Side-chain swaps in a minibinder against a dehydratase medium subunit

Our target was the dehydratase medium subunit from Bacillota: MNNKPSINIYYSNLIKDHSLYTQLLWGIEEEGLPYQCVSKELNNALELAYAAAESSRLSVGIGIDSTGDIILHYQKLDKDKPLFKINIDEGYANLRKLGANSARLIKGIPFKSFEENIEFQEYMKEEKFKVLHDVKNKNTKKENIDLKKIVTAVIEKLYGEGV

The starting binder was this: SKEEEIEKVLKRLVKRFQLVLERMGRKLAEADGEDPEEMVEIMTKALAKMQNAVKDAMGDLERVLSQ

Backbone model:
């Protein structure tokens, strides 16, 4: 069992629902390399990734902690300088790409680039622009934009009618 | 069943929201509360991450409903 070459994935035992991370595994499978997943009592993605890389006959490790951080590491790098770090809050597409990149590291082929949410970026531009536009256009004497209005607008978006 | 798969998608969405809100709370506590622009940026990034979670959940639901 320890003799099989694999990409090792160590994850915190605080993670109870592993289905959040399924696309990581799909990314590795699509590149055709074996992997093993092991639960650990440690809850630090960097420590987990480095230990996974040290234990891997392929020298490649992935660490996942309960904050949703995912780190791809390689045994010969300095512990504090992993190859990639993402978070689950960046979306499943980046999780799948991190999995693929762990295999691509072994194959020696170019890494996939991580994505940003362009649709949301445009939405957030519009919201910030509307708030800044409303404040600045009301009075040219004000040098300071009323930052209280900006904070209030964001809070109202998060929690509704600002009660 | 499809109902069970939908429930799993929604549970993952809730977990994603919990993670975003926990990280936002820690960053707001660290920001000292004296810099409104930093607070707005932290909240704005949290909204972006929640929209990523919703987008992923909608994609999952489309797969479940098309099966």
């Amino acid at each position: 069992m320890n003799n099989k070459p694999s990409i090792n994935i160590y994850y915190s035992n605080l993670i109870k629902d592993h289905s959040l991370y399924t696309q990581l595994l799909w990314g590795i499978e699509e590149e055709g390399l074996p992997y093993q997943c092991v639960s650990k009592e440690l809850n630090n993605a960097l420590e987990l990734a480095y230990a996974a890389a040290e234990s891997s006959r392929l020298s490649v490790g992935i660490g996942i902690d309960s904050t949703g951080d995912i780190i791809l590491h390689y045994q010969k790098l300095d512990k504090d300088k992993p190859l990639f770090k993402i978070n689950i809050d960046e979306g499943y597409a980046n999780l799948r790409k991190l999995g693929a990149n762990s295999a691509r590291l072994i194959k020696g082929i170019p890494f996939k680039s991580f994505e940003e949410n362009i649709e949301f970026q445009e939405y957030m531009k519009e919201e910030k622009f509307k708030v800044l536009h409303d404040v600045k256009n009301k009075n040219t004497k004000k040098e300071n934009i009323d930052l209280k209005k900006i904070v209030t607008a964001v809070i109202e978006k998060l929690y509704g009618e600002g009660v | 069943s499809k109902e069970e798969e939908i429930e799993k998608v929604l549970k993952r969405l809730v977990k994603r929201f919990q993670l975003v809100l926990e990280r936002m709370g820690r960053k707001l506590a660290e920001a000292d509360g004296e810099d409104p622009e930093e607070m707005v940026e932290i909240m704005t990034k949290a909204l972006a991450k929640m929209q990523n979670a919703v987008k992923d959940a909608m994609g999952d639901l489309e797969r479940v409903l098309s099966q």

All structures and effects on binding were computed, and none was measured.

The first design put A31V in the binder: likely a better binder than the starting sequence. Neither alanine nor valine at this loop position kept a steady contact with the target, so the contacts left the gain unexplained. This design became the baseline, the sequence on which further swaps were made.

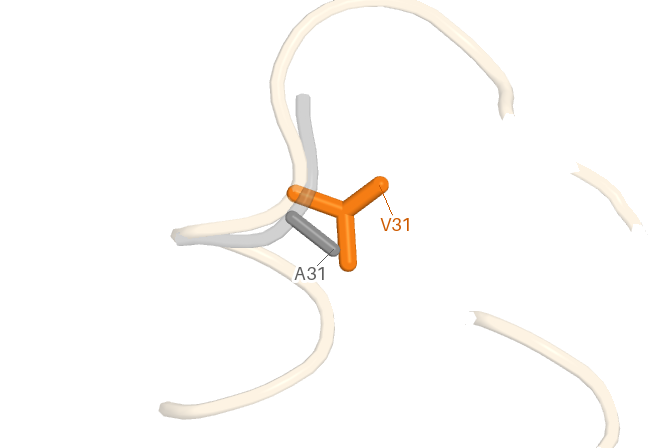
A31V, with the old binder laid onto the new pose, the old side chain gray and the new one orange; target residues, blue in close-ups, are too distant to be drawn here. Dashes in these pictures mark polar contacts in a single prediction; the description keeps to bonds found in a majority of the models.

In the P36D variant, the predicted interaction with the target was greatly weakened. The proline, early in the binder's second helix, had rested against target V135, and with aspartate the binder could not be placed reliably. A charged group was probably a poor partner for that hydrophobic side chain. The proline stayed.

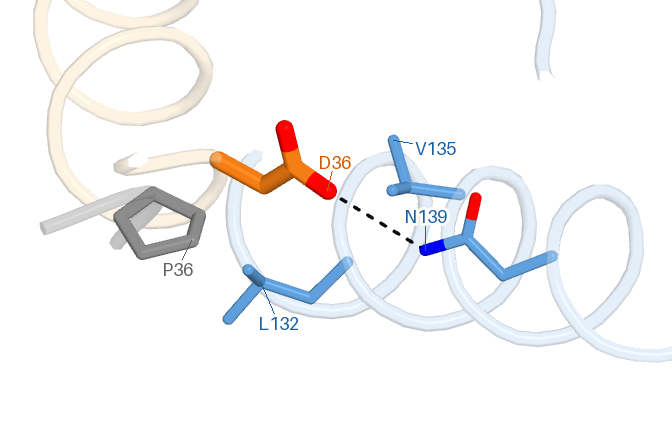
P36D, with target L132, V135 and N139.

The V20T/L47A/D60E swaps greatly enhanced predicted affinity. In the second helix, alanine settled against target F120, which leucine had only grazed, and the longer glutamate made fuller contact with target Y92. In the first helix, threonine, like valine, only brushed target D89. Meanwhile binder R23 moved its salt bridge from target D69 to D89 and met target N87, while binder K49 lost its bridge to D89. A closer fit to the two aromatic rings may have helped, though no single swap could take the credit. All three entered the baseline.

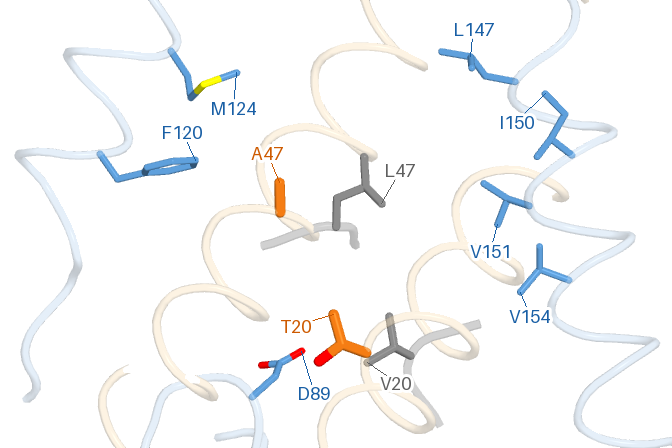
L47A and V20T, with target residues including D89, F120 and M124.

Next came R16Y/E22F/E60D: likely a far poorer binder than the baseline. In the first helix, R16 had lain against target L20 and Y92, and E22 had hydrogen-bonded to target Y159. Binder E60 had also met Y92. The variant had no dependable placement, and any of these disturbances could have been responsible. None was kept.

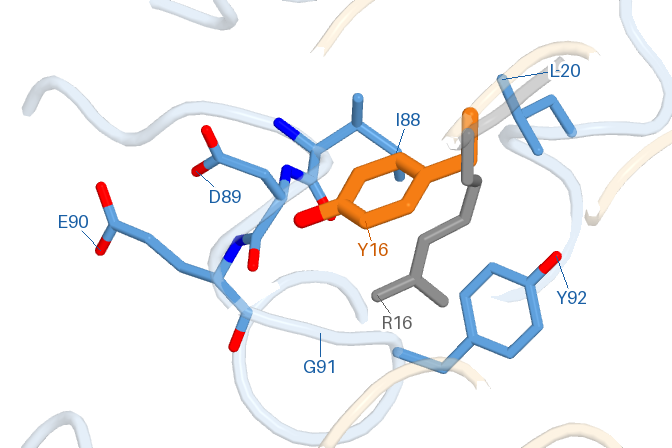
R16Y laid onto the earlier pose, with target residues including L20, I88 and Y92.

In the E34Q/K49S/N52G variant, the modelled interaction was preserved. Glutamine lost the loop's faint contact with target I145, serine still met target D89, and glycine gave up a hydrogen bond to target N117. The binder also shifted, losing the hydrogen bond from its R12 to target S19, while its T20 bonded to D89 and its R26 leaned on target T67. Gains and losses perhaps cancelled, and the baseline stood.

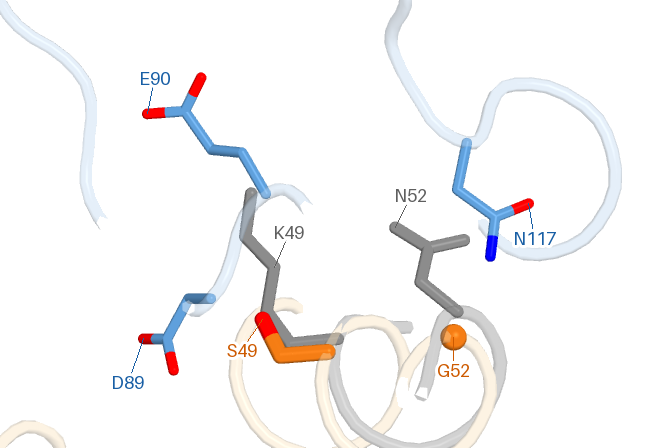
K49S and N52G, with target D89, E90 and N117.

The K55T/E60R swaps sharply reduced predicted affinity. In the second helix, K55 had only skimmed target N117, whereas E60 had sat against target Y92. No trustworthy complex emerged afterward. Reversing the charge at the more engaged position seemed the likelier cause, although threonine also tends to suit helices less well than lysine. Both swaps were dropped.

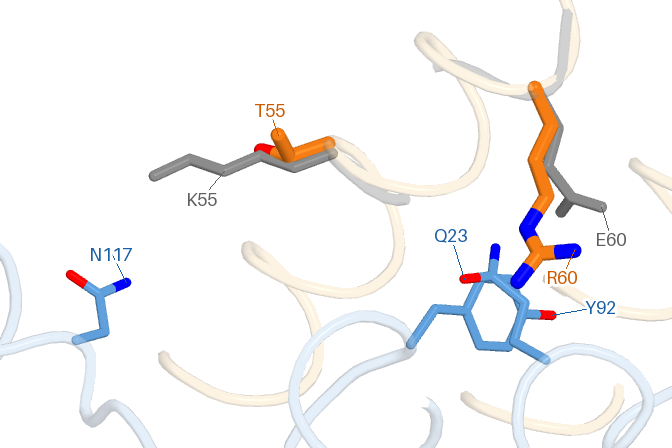
E60R and K55T laid onto the earlier pose, with target Q23, Y92 and N117.

With V40I, the binder was likely on par with the baseline. Valine and isoleucine both lay against target K128 from the second helix, so the extra carbon apparently added little. Valine remained.

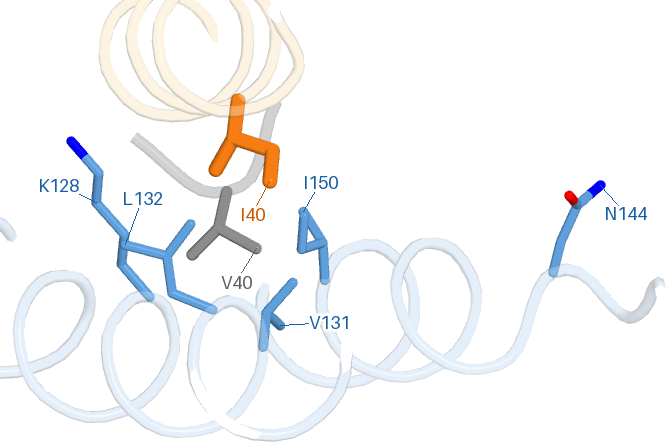
V40I, with target residues including K128, V131 and L132.

In the L21I/N52T/D56A variant, the computed interaction was much weaker. Binder L21 had lightly touched target V154, I155 and L158, and binder N52 had bonded to target N117. Binder D56 had nestled against target G91 and Y92, hydrogen-bonding to the backbone of Y92. The variant found no convincing position and was set aside. Alanine's side chain cannot make that backbone bond, which made D56A a plausible but unproven culprit.

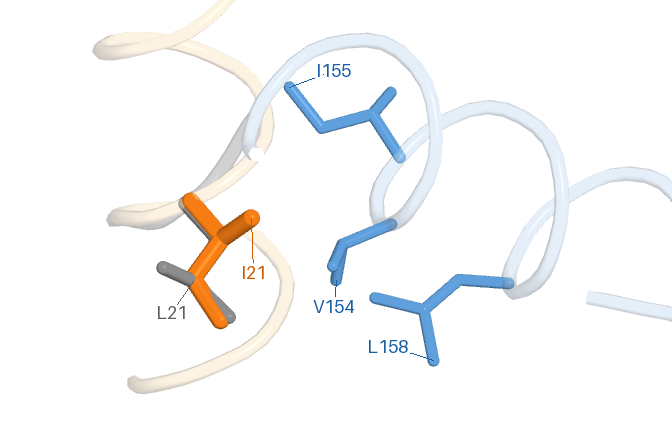
L21I laid onto the earlier pose, with target V154, I155 and L158.

The R16Y/M43Y swaps strongly reduced expected affinity. Arginine had met target L20 and Y92, and methionine, in the second helix, had fitted against target L147 and V151. With two tyrosines, the binder's placement became uncertain, perhaps because rigid rings could not follow surfaces that flexible chains had reached. This was the second setback involving R16Y, though neither tested it alone. The baseline held.

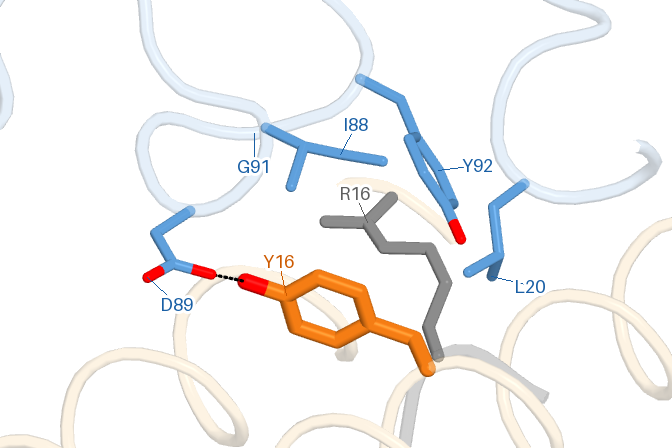
R16Y, with target residues including L20, I88 and Y92.

Then came Q18K/E41Y: likely about as good a binder as the baseline. Lysine lost a slight contact from the first helix to target L158. In the second helix, tyrosine lay against target M124, whereas glutamate had grazed target K128. The binder moved, bringing its T44 to target Y123 and its K45 to target F120, but separating its V40 from K128. It looked like an even trade and was not adopted.

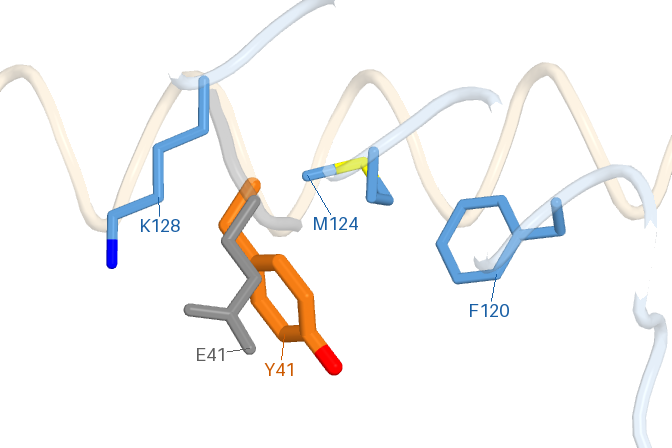
E41Y, with target F120, M124 and K128.

In the R16K/E22Q/R23E variant, the predicted interaction was severely weakened. These first-helix positions had supplied contacts with target L20 and Y92, the hydrogen bond to Y159, and the salt bridge to D89. No reliable arrangement replaced them. Glutamate at position 23 could have repelled target D89, although the two milder swaps may also have contributed. All were discarded.

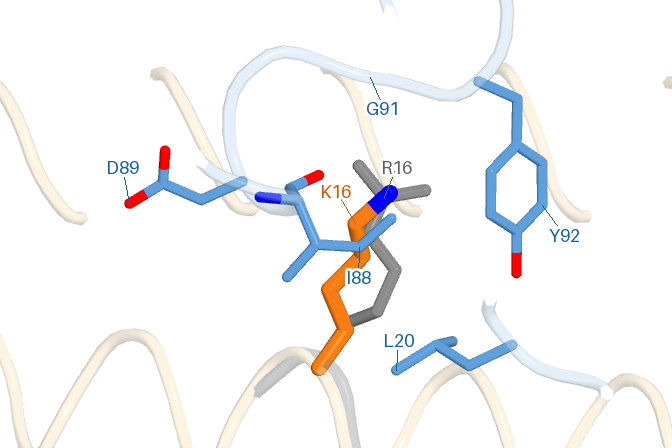
R16K laid onto the earlier pose, with target residues including L20, D89 and Y92.

The R12F/L19R/A47I swaps cut modelled affinity steeply. In the first helix, R12 had hydrogen-bonded to target S19 and touched L20, and the binder's L19 had rested on target T67. Binder A47 had adjoined target F120. The variant could not be positioned with confidence and was left behind. A lost hydrogen bond, a charge in place of leucine and crowding near F120 were all possible reasons.

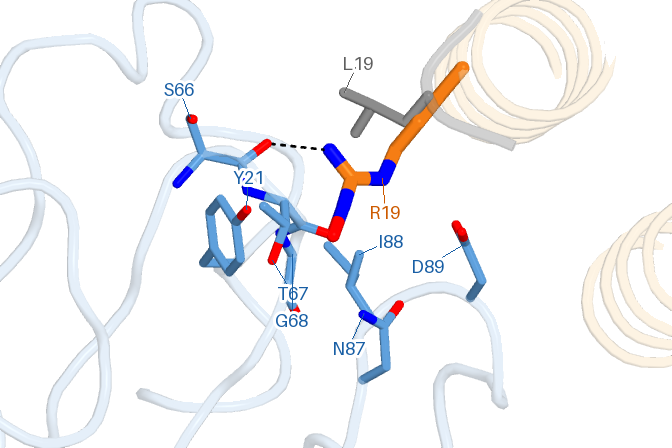
L19R, with target residues including Y21, T67 and N87.

With E41S/A47Q/E60D, the binder was likely much poorer than the baseline. Serine made no lasting contact, glutamine exchanged alanine's fit against target F120 for a glancing touch of Y123, and aspartate scarcely reached target Y92. Binder V40 also lost target K128. New contacts from binder K15 to target L20 and binder K49 to target D89 evidently did not compensate. The result again suggested that the fit to both aromatic rings mattered, and the baseline was unchanged.

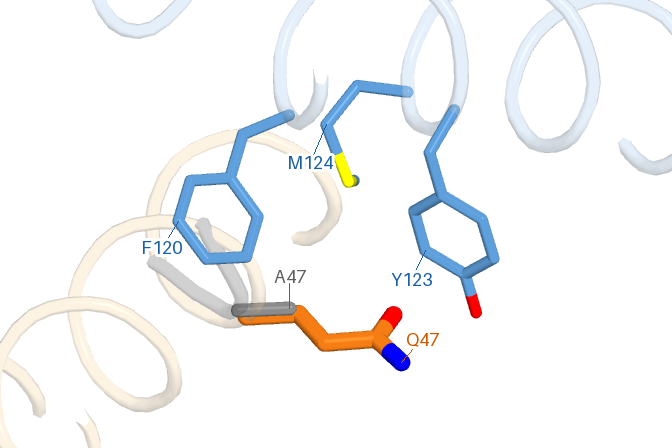
A47Q, with target F120, Y123 and M124.

In the L21V/R26N/K49H variant, the computed interaction was weakened. Valine made firmer contact with target I155, asparagine lost arginine's light touch on target T67, and histidine stayed against target D89. Binder K15 gained target L20, and binder Q51 hydrogen-bonded to target N117. These contacts did not account for the decline. The swaps were not retained.

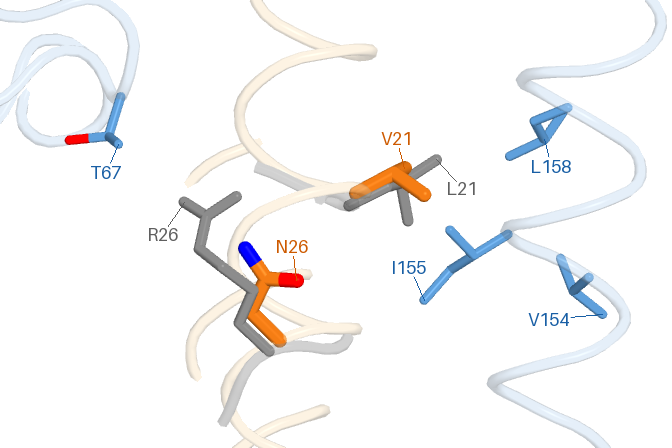
L21V and R26N, with target T67, V154, I155 and L158.

The E34D swap was neutral with respect to predicted affinity. Either acid in this loop only brushed target I145, so shortening the chain presumably disturbed little. Glutamate stayed.

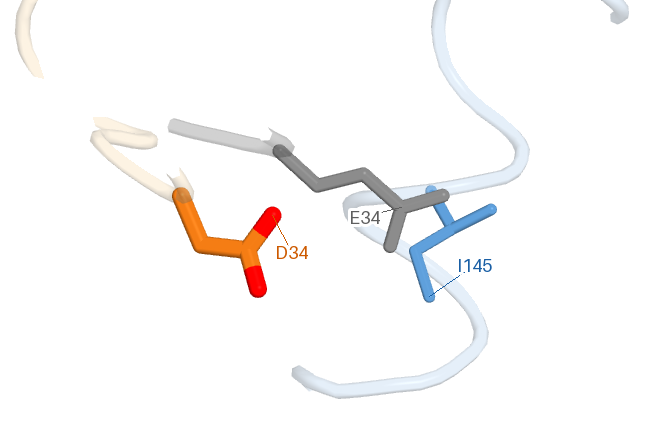
E34D, with target I145.

Next came T44F/K49G in the second helix: likely a better binder than the baseline. Threonine had met target M124, while phenylalanine spread across M124, E127 and K128, plausibly using the hydrocarbon portions of those side chains. Glycine largely withdrew from target D89, and binder T20 hydrogen-bonded to it. Binder K15 gained target L20, while binder V40 lost K128. The ring's broader contact was an attractive explanation, but the swaps were not separated. Both entered the baseline.

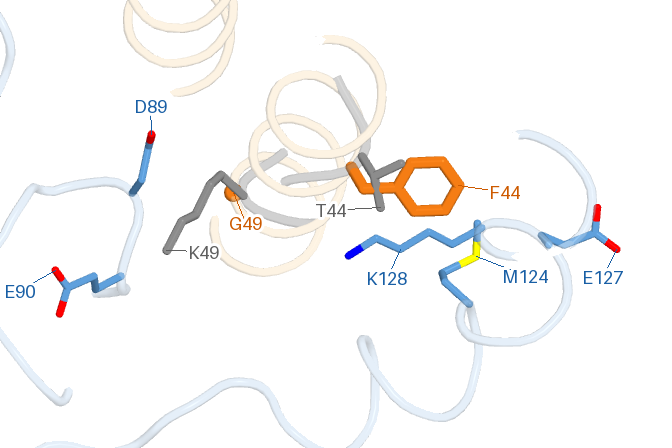
T44F and K49G, with target D89, E90, M124, E127 and K128.

That made V20T/A31V/T44F/L47A/K49G/D60E the best design overall, predicted to bind far better than the start: SKEEEIEKVLKRLVKRFQLTLERMGRKLAEVDGEDPEEMVEIMFKAAAGMQNAVKDAMGELERVLSQ

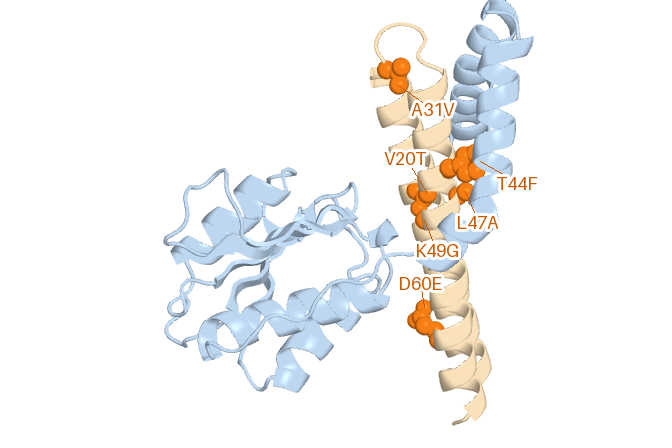
The final complex, with the target pale blue, the binder pale orange and side chains that differ from the start as orange spheres.

So what did this target want? Along the binder's first helix, the predictions favored keeping R12 and R16 near target L20, leucine at 19 against target T67, and T20 and R23 offering a hydrogen bond and a positive charge to target D89. In the loop they favored valine at 31, for reasons that remained unclear.

Along the second helix, they favored proline at 36 against target V135, methionine at 43 by target L147, an aromatic ring at 44 over target M124, and a small side chain at 47 beside target F120. Binder D56 and the longer acid E60 held the region around target Y92. Positions 34 and 40 tolerated conservative swaps.

The clearest thing to avoid was aspartate at 36. The predictions also disfavored designs that replaced R16, reversed the charge at 23 or 60, shortened E60, removed the acid at 56 or enlarged A47, although each of those lessons came from swaps made together with others.